Editing a nanobody against Fumarase D

The target is Fumarase D from Enterobacterales: MYSKESDELYDEMCRVVGDMVFTLHDFGVESKQMVIADALRTALASNNPERSELLVKAMEAAAKVLDR

The starting nanobody, numbered sequentially along its chain: EVQLVESGGRLVRTGGSLRLSCAASGYTSRHAVMGWFRQAPGKEREVVAAITLFYKVTWYADSVKGRFTISRDNAKNTVYLQMNSLKPEDTAVYYCARLDGRVNIDYFYEAVDYWGQGTQVTVSS

Folding the sequences together gives this model.
Amino acid sequence: MYSKESDELYDEMCRVVGDMVFTLHDFGVESKQMVIADALRTALASNNPERSELLVKAMEAAAKVLDR
Amino acid sequence: EVQLVESGGRLVRTGGSLRLSCAASGYTSRHAVMGWFRQAPGKEREVVAAITLFYKVTWYADSVKGRFTISRDNAKNTVYLQMNSLKPEDTAVYYCARLDGRVNIDYFYEAVDYWGQGTQVTVSS
């Protein structure tokens, strides 16, 4: 269950959420759960081919968790 | 060794539209923020818009919200500023900038580590 890949994904999810919280704060936006999820979905829709597969998976997973 | 080259500035009439481009080189940071600033004659340089590179989160000054749009084309490593509904008060030299590290909305200017050369935008009555 807790493989090296699973640990890497979880760690990246934490970094993604932290990045988003600090970015929203820096831009004067409240970091509410739904706001973070919306920002992640918007970012995913914009596409950026420089994103690693791990980063994309982490963004998707984090958005899913926070969209409840 | 980041180089930023702006283009697209010109004379336009009030109500017109214009797109500025900023070609960047030597630029790969996951946490990088790119911004557009402007400086009107006799005024201090002010931030207009910002975008984060990887997440593409955008920010706009109140004076341009709804009229200007910042975007990035990752394939060309180019950041754009689409300016619509231009007004004479938008007349300024527009600068592309890279912001390093953690930025704060109150301190955008202090976060800049690389400036472009600037491109003149003039909006006539």

All structures and binding effects here are model predictions, and experiments might show otherwise.

Q: The binder's K56, in CDR2, hydrogen-bonds to the backbone of target S46 and N47. Does K56V disrupt association with the target?

A: No, association is predicted to improve, and this design becomes the parent for the next step. V56 packs against target A43, and neighbouring V57 reaches target L24. Binder N74 shifts its hydrogen bond from target N48 to the S46 backbone. A compact nonpolar side chain probably suits this helix surface better than a flexible, charged one.

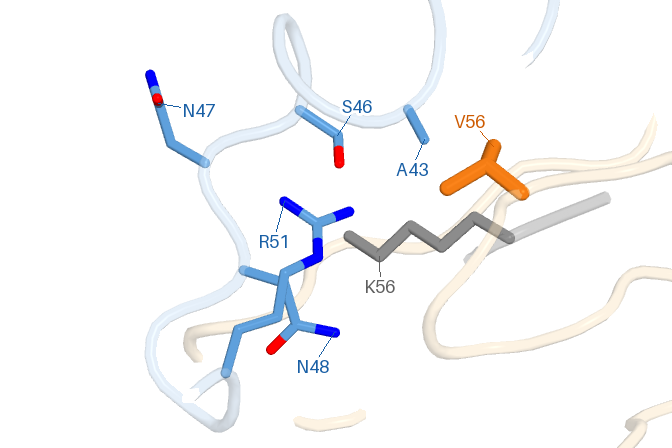
K56V beside target A43, S46 and N47, with the old side chain gray, the new one orange and target residues blue. In every panel, a dashed line is a polar contact in that particular model; the text goes by what most predictions agree on, which may be fewer bonds.

Q: Binder R30, in CDR1, forms salt bridges with target E12 and D19 while lying against the like-charged R15. Binder V56 touches target A43. Would R30Y with V56G make a stronger or weaker binder?

A: Much weaker, by prediction, so the parent stays. The variant cannot be placed reliably on the target. Tyrosine lacks the charge for salt bridges and glycine has no side chain to pack, so either edit could be responsible.

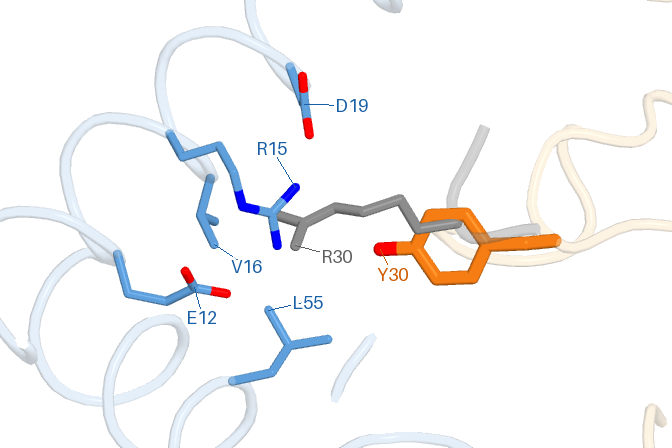
R30Y with target E12, R15 and D19.

Q: Binder T28 grazes target E50, while binder Y55 hydrogen-bonds to target D19 and rests against D19, M20 and M59. What are T28Y and Y55F likely to do to binding?

A: Likely diminish it, and neither is kept. Y28 still only grazes the target, and F55 keeps the packing but loses the hydrogen bond. The missing hydroxyl is the likelier cause, though the edits are not tested separately.

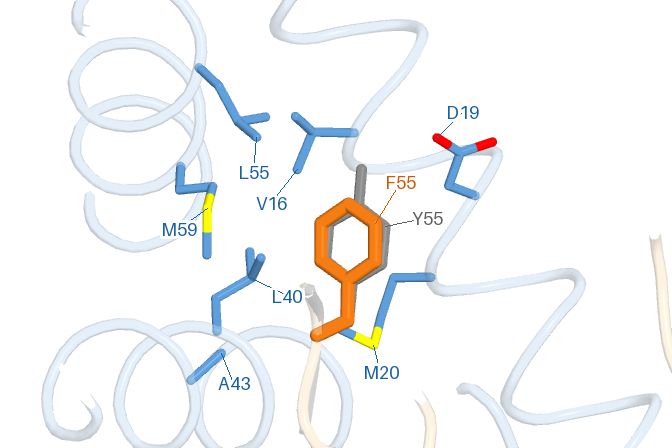
Y55F among target D19, M20 and M59.

Q: Binder R30 pairs with target E12 and D19, and binder F54 lies against target E50, R51 and L55. Target F27 meets binder F108 and, faintly, T58. Do R30K, F54M, T58R and F108E disrupt association?

A: Yes, severe disruption is predicted, and the parent stands. No dependable bound structure emerges. Removing two aromatic rings and putting charges near target F27 may spoil the packing, but no single edit can be blamed.

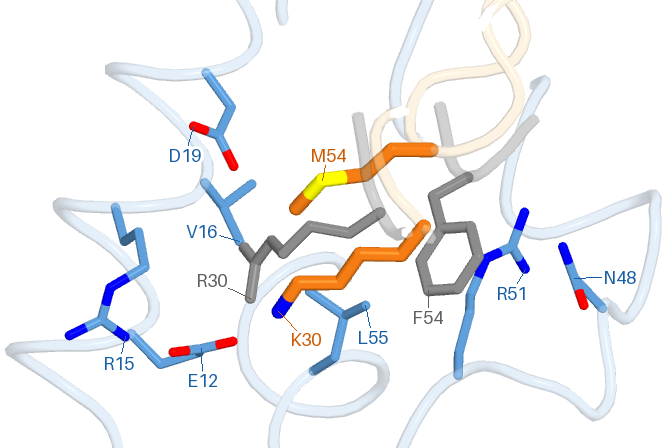
F54M and R30K laid onto the parent's pose, near target E12, D19, R51 and L55.

Q: Binder V56 sits against target A43, and V103 in CDR3 brushes target D26 and F27. If V56A and V103P were made, would you call the result stronger or weaker?

A: Weaker in the prediction, so both are dropped. A56 has no lasting contact and binder V57 loses target L24, although binder R102 gains packing against target F22. Alanine seems too short to replace valine. P103 touches the target as lightly as before, but could also constrain its loop.

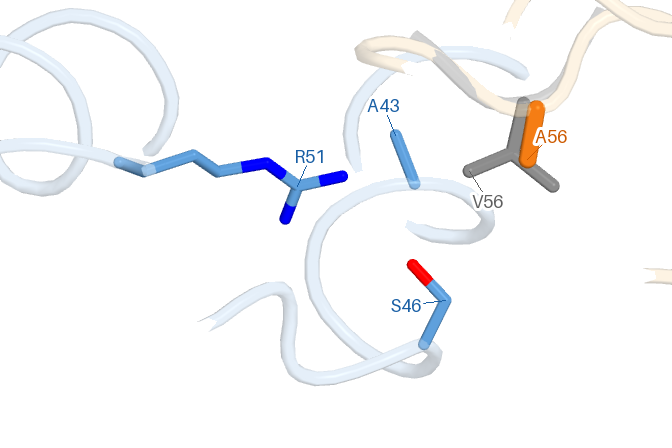
V56A near target A43, S46 and R51.

Q: Binder R30 bridges to target E12 and D19, and binder F54 covers target E50, R51 and L55. Binder I105 and F108 contact target F27, with I105 also making a backbone hydrogen bond to target D26. What are R30E, F54W, I105L and F108Y likely to do?

A: Likely diminish binding sharply, leaving the parent in place. The variant finds no convincing position on the target. Glutamate facing two acids should be repelled, though the other three edits may also contribute.

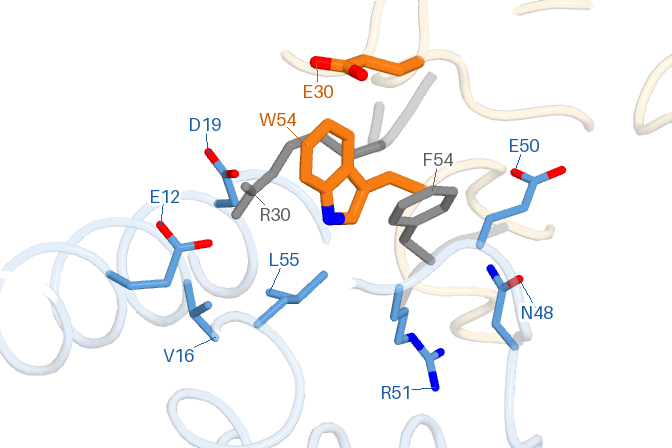
F54W and R30E with target E12, D19, E50 and R51.

Q: In CDR2, F54 contacts target E50, R51 and L55, Y55 hydrogen-bonds to target D19, and V57 nestles against target T23, L24 and F27. Do F54Y, Y55F and V57Y disrupt association?

A: Yes, predicted association suffers greatly, and none is kept. The bound arrangement becomes uncertain. Tyrosine may be too bulky for the space V57 fills, compounding the loss of the Y55 hydroxyl. The share due to F54Y is unknown.

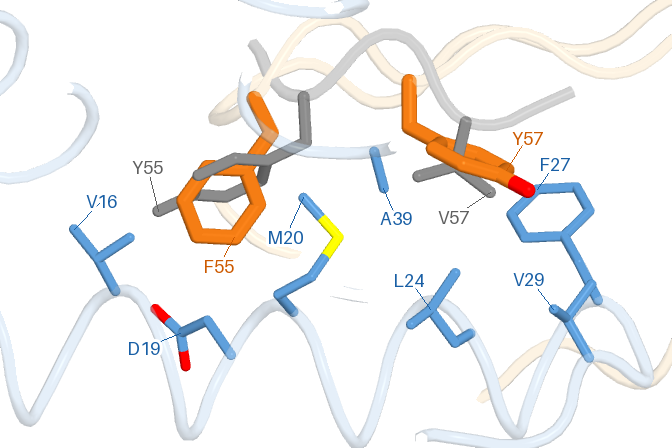
Y55F and V57Y beside target D19, M20, L24 and F27.

Q: Binder R30 holds its two salt bridges, and the backbone of binder L53 hydrogen-bonds to target N48. Would R30I with L53E give a stronger or weaker binder?

A: A far weaker one is expected, so the parent remains. There is no trustworthy pose to inspect. Both edits make the binder more negative, which plausibly suits a site bearing target E12, D19 and E50 poorly.

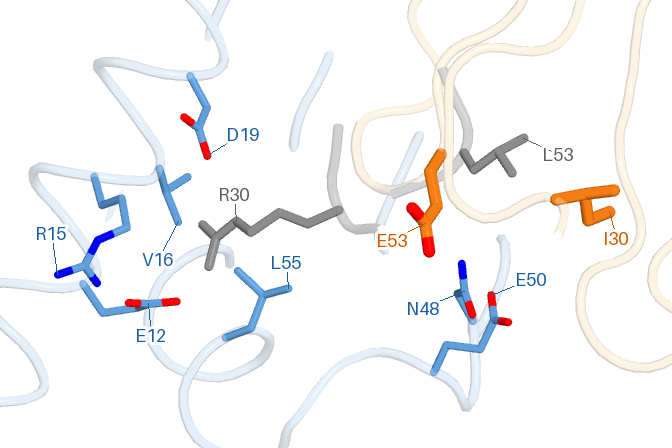
R30I and L53E laid onto the parent's pose, near target E12, D19, N48 and E50.

Q: Binder T28 lightly touches target E50, and binder V56 packs against target A43. What are T28A and V56G likely to do to binding?

A: Likely reduce it, and both are set aside. Neither new residue keeps a steady contact. Binder F54 also loses its packing against target R51, as does binder V57 against target L24. Together with the alanine variant, this suggests that V56 helps seat its CDR2 neighbours.

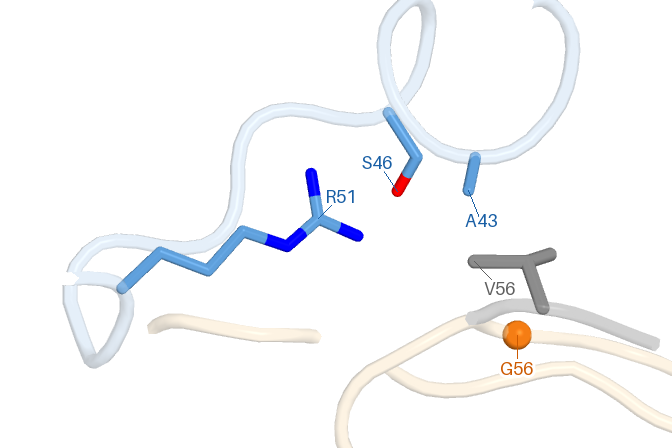
V56G near target A43, S46 and R51.

Q: Binder T52 packs against target F27, which binder T58 and V103 only brush. V103 also skims target D26, while binder Y109 has no stable contact. Do T52S, T58I, V103A and Y109D disrupt association?

A: No, computed association is promoted, and all four enter the parent. The new residues touch the target faintly at most. However, binder V33 and A50 now meet target F27, and binder R102 moves its packing from target D26 to F22, while binder Y55 loses target M59. The smaller S52 may let F27 settle closer, but its effect is not isolated.

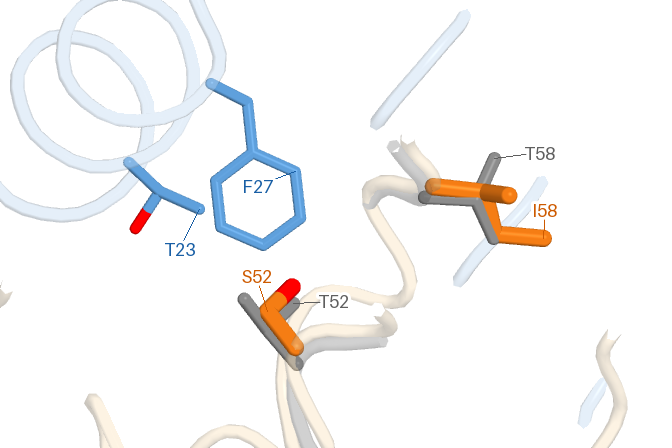
T52S and T58I with target T23 and F27.

Q: In CDR1, H31 leans on target D19 and A32 makes no lasting contact. If H31N and A32S were made, would the binder be stronger or weaker?

A: Stronger, as modelled, and both are carried forward. N31 just reaches target D19, and S32 has no steady partner. Binder Y55 regains target M59, and binder N74 switches its hydrogen bond from the backbone of target S46 to that of N47. Any benefit seems indirect, perhaps from how the loops settle.

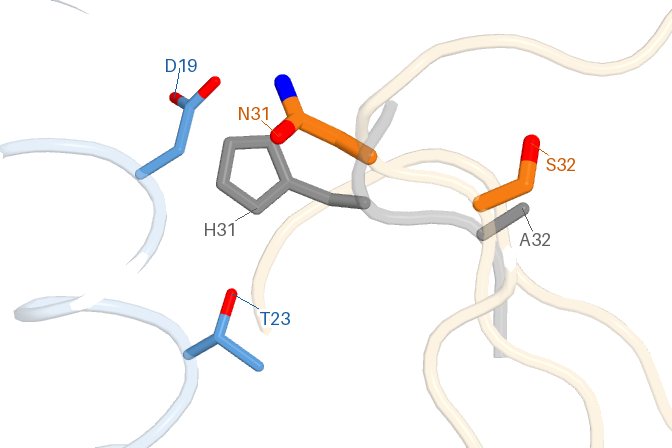
H31N and A32S beside target D19 and T23.

Q: Binder T28 now hydrogen-bonds to target E50, and binder R30 retains its salt bridges. Binder I58 and A103 skim target F27 and D26, respectively. What are T28A, R30K, I58T and A103V likely to do?

A: Likely diminish binding greatly, so the parent is retained. K30 keeps both salt bridges but stops packing against target R15, and A28 loses the hydrogen bond. Binder V103 gains a backbone bond to target D26 and, with I105, packs against target F27, while binder R102 and F108 lose packing. Positive charge at position 30 may not be enough, though this step also undoes two edits adopted earlier.

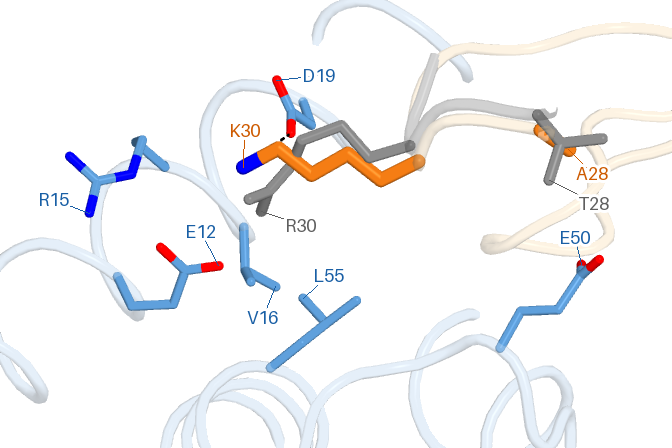
R30K and T28A with target E12, R15, D19 and E50.

Q: Binder T28 bonds to target E50, binder A103 grazes target D26, and binder F108 rests on target F27. Do T28N, A103H and F108L disrupt association?

A: No, predicted association is about the same, and the parent stays. N28 preserves the hydrogen bond and packs against target E50, while H103 remains marginal. L108 loses contact as binder I105 picks up target F27. Another hydrogen-bond donor apparently serves at 28, and the ring at 108 looks dispensable.

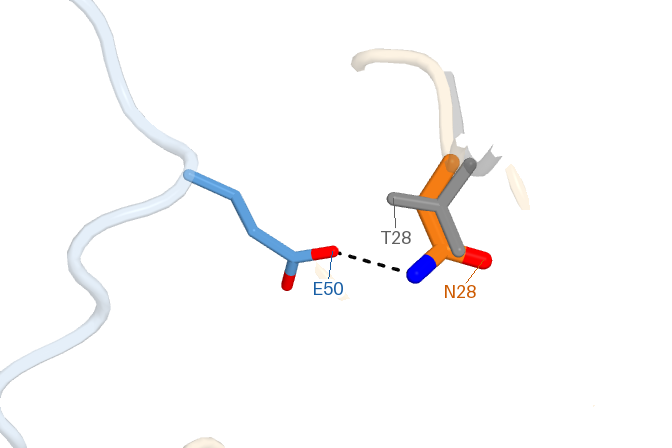
T28N beside target E50.

Q: Binder V33 packs against target F27, and binder N104 lightly touches target H25 and D26. Would you call a binder with V33D and N104S stronger or weaker?

A: Far weaker by prediction, and neither edit is adopted. No reliable complex is found. Burying a charged aspartate against the ring of target F27 would be costly, making V33D the main suspect, although N104S is not ruled out.

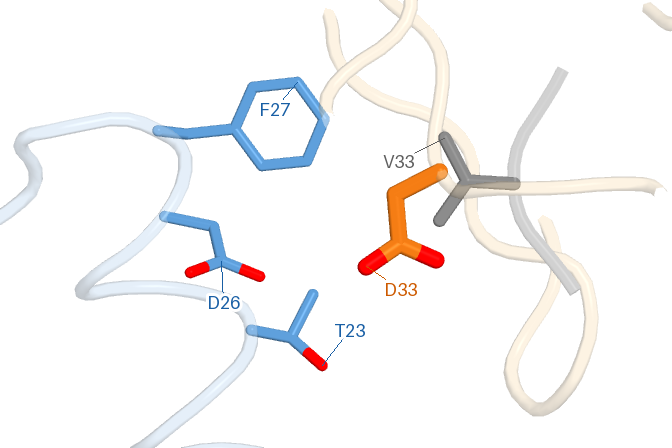
V33D near target T23, D26 and F27.

Q: In CDR3, L99, D100 and D106 have no steady contact with the target. What are L99S, D100N and D106R likely to do to binding?

A: Likely enhance it, and all three join the parent. They still make no lasting contact, but binder N104 now packs against target D26, and binder I105 replaces F108 against target F27. The contacts do not clearly explain the gain. A more positive loop may complement the acidic site, or the loop may simply adjust its shape.

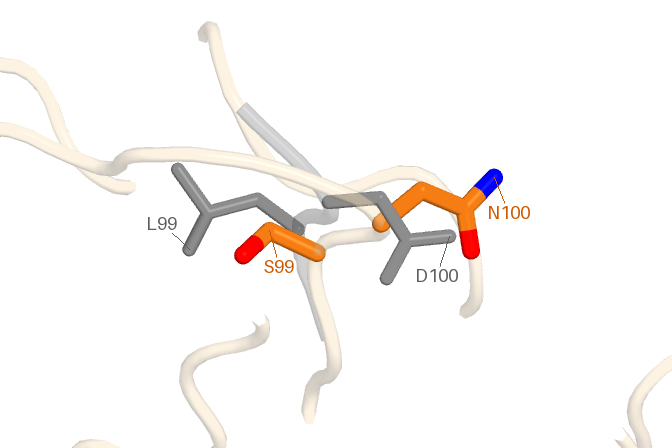
L99S and D100N, with no target residue close enough to draw.

Q: Binder R30 still pairs with target E12 and D19 and lies against target R15. Does R30F disrupt association?

A: Yes, modelled association is badly disrupted, so arginine stays. F30 packs against target D19, but both salt bridges vanish. Binder T28 also loses target E50, and binder L53 loses its backbone bond to target N48. As a lone edit, this is the clearest sign that R30 anchors the interface and that a neutral ring cannot replace it.

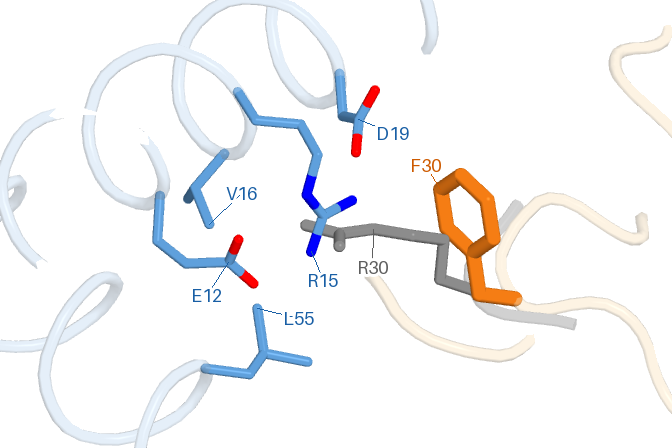
R30F among target E12, R15 and D19.

Q: Binder R30 bridges to target E12 and D19, and neighbouring N31 grazes D19. Binder V56 meets target A43, and binder A103 brushes target D26 and F27. Would R30I, N31H, V56G and A103V make a stronger or weaker binder?

A: Much weaker, according to the prediction, and the parent is unchanged. I30 scarcely reaches target D19, H31 and G56 have no stable contact, and V103 stays peripheral. Binder T28 and F54 lose target E50, though binder V57 gains target M20. The lost salt bridges and A43 packing probably both count.

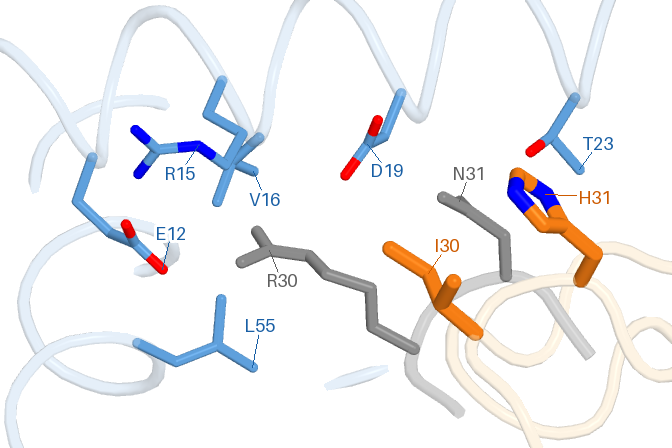
R30I and N31H with target E12, R15, D19 and T23.

The best design overall is the parent formed in step 15: EVQLVESGGRLVRTGGSLRLSCAASGYTSRNSVMGWFRQAPGKEREVVAAISLFYVVIWYADSVKGRFTISRDNAKNTVYLQMNSLKPEDTAVYYCARSNGRANIRYFDEAVDYWGQGTQVTVSS

It carries H31N, A32S, T52S, K56V, T58I, L99S, D100N, V103A, D106R and Y109D. It is predicted to bind far better than the starting nanobody, with a confidently modelled interface.

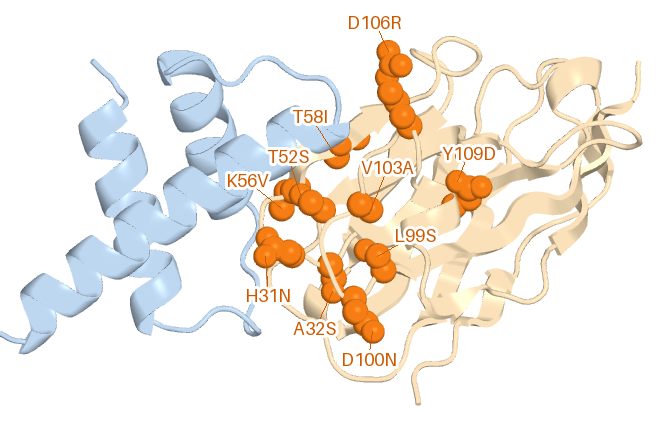
The final complex, with the target pale blue, the binder pale orange and side chains that differ from the start as orange spheres.

The predictions favor a binder that gives the target's acids polar partners: arginine at 30 for target E12 and D19, tyrosine at 55 for target D19, and a hydrogen-bond donor such as threonine or asparagine at 28 for target E50. Binder R72 and R102 add salt bridges to target E50 and D26, though neither is varied.

They also favor snug nonpolar packing, with valine at 56 against target A43, F54 against target R51 and L55, and binder V33, A50, V57, W59 and I105 around target F27. A less acidic stretch from 99 to 106 in CDR3 may help.

Above all, the predictions argue against replacing binder R30. On the less certain evidence of combined edits, they also discourage shrinking V56, removing the Y55 hydroxyl, replacing F54, enlarging V57 or placing a charge against target F27.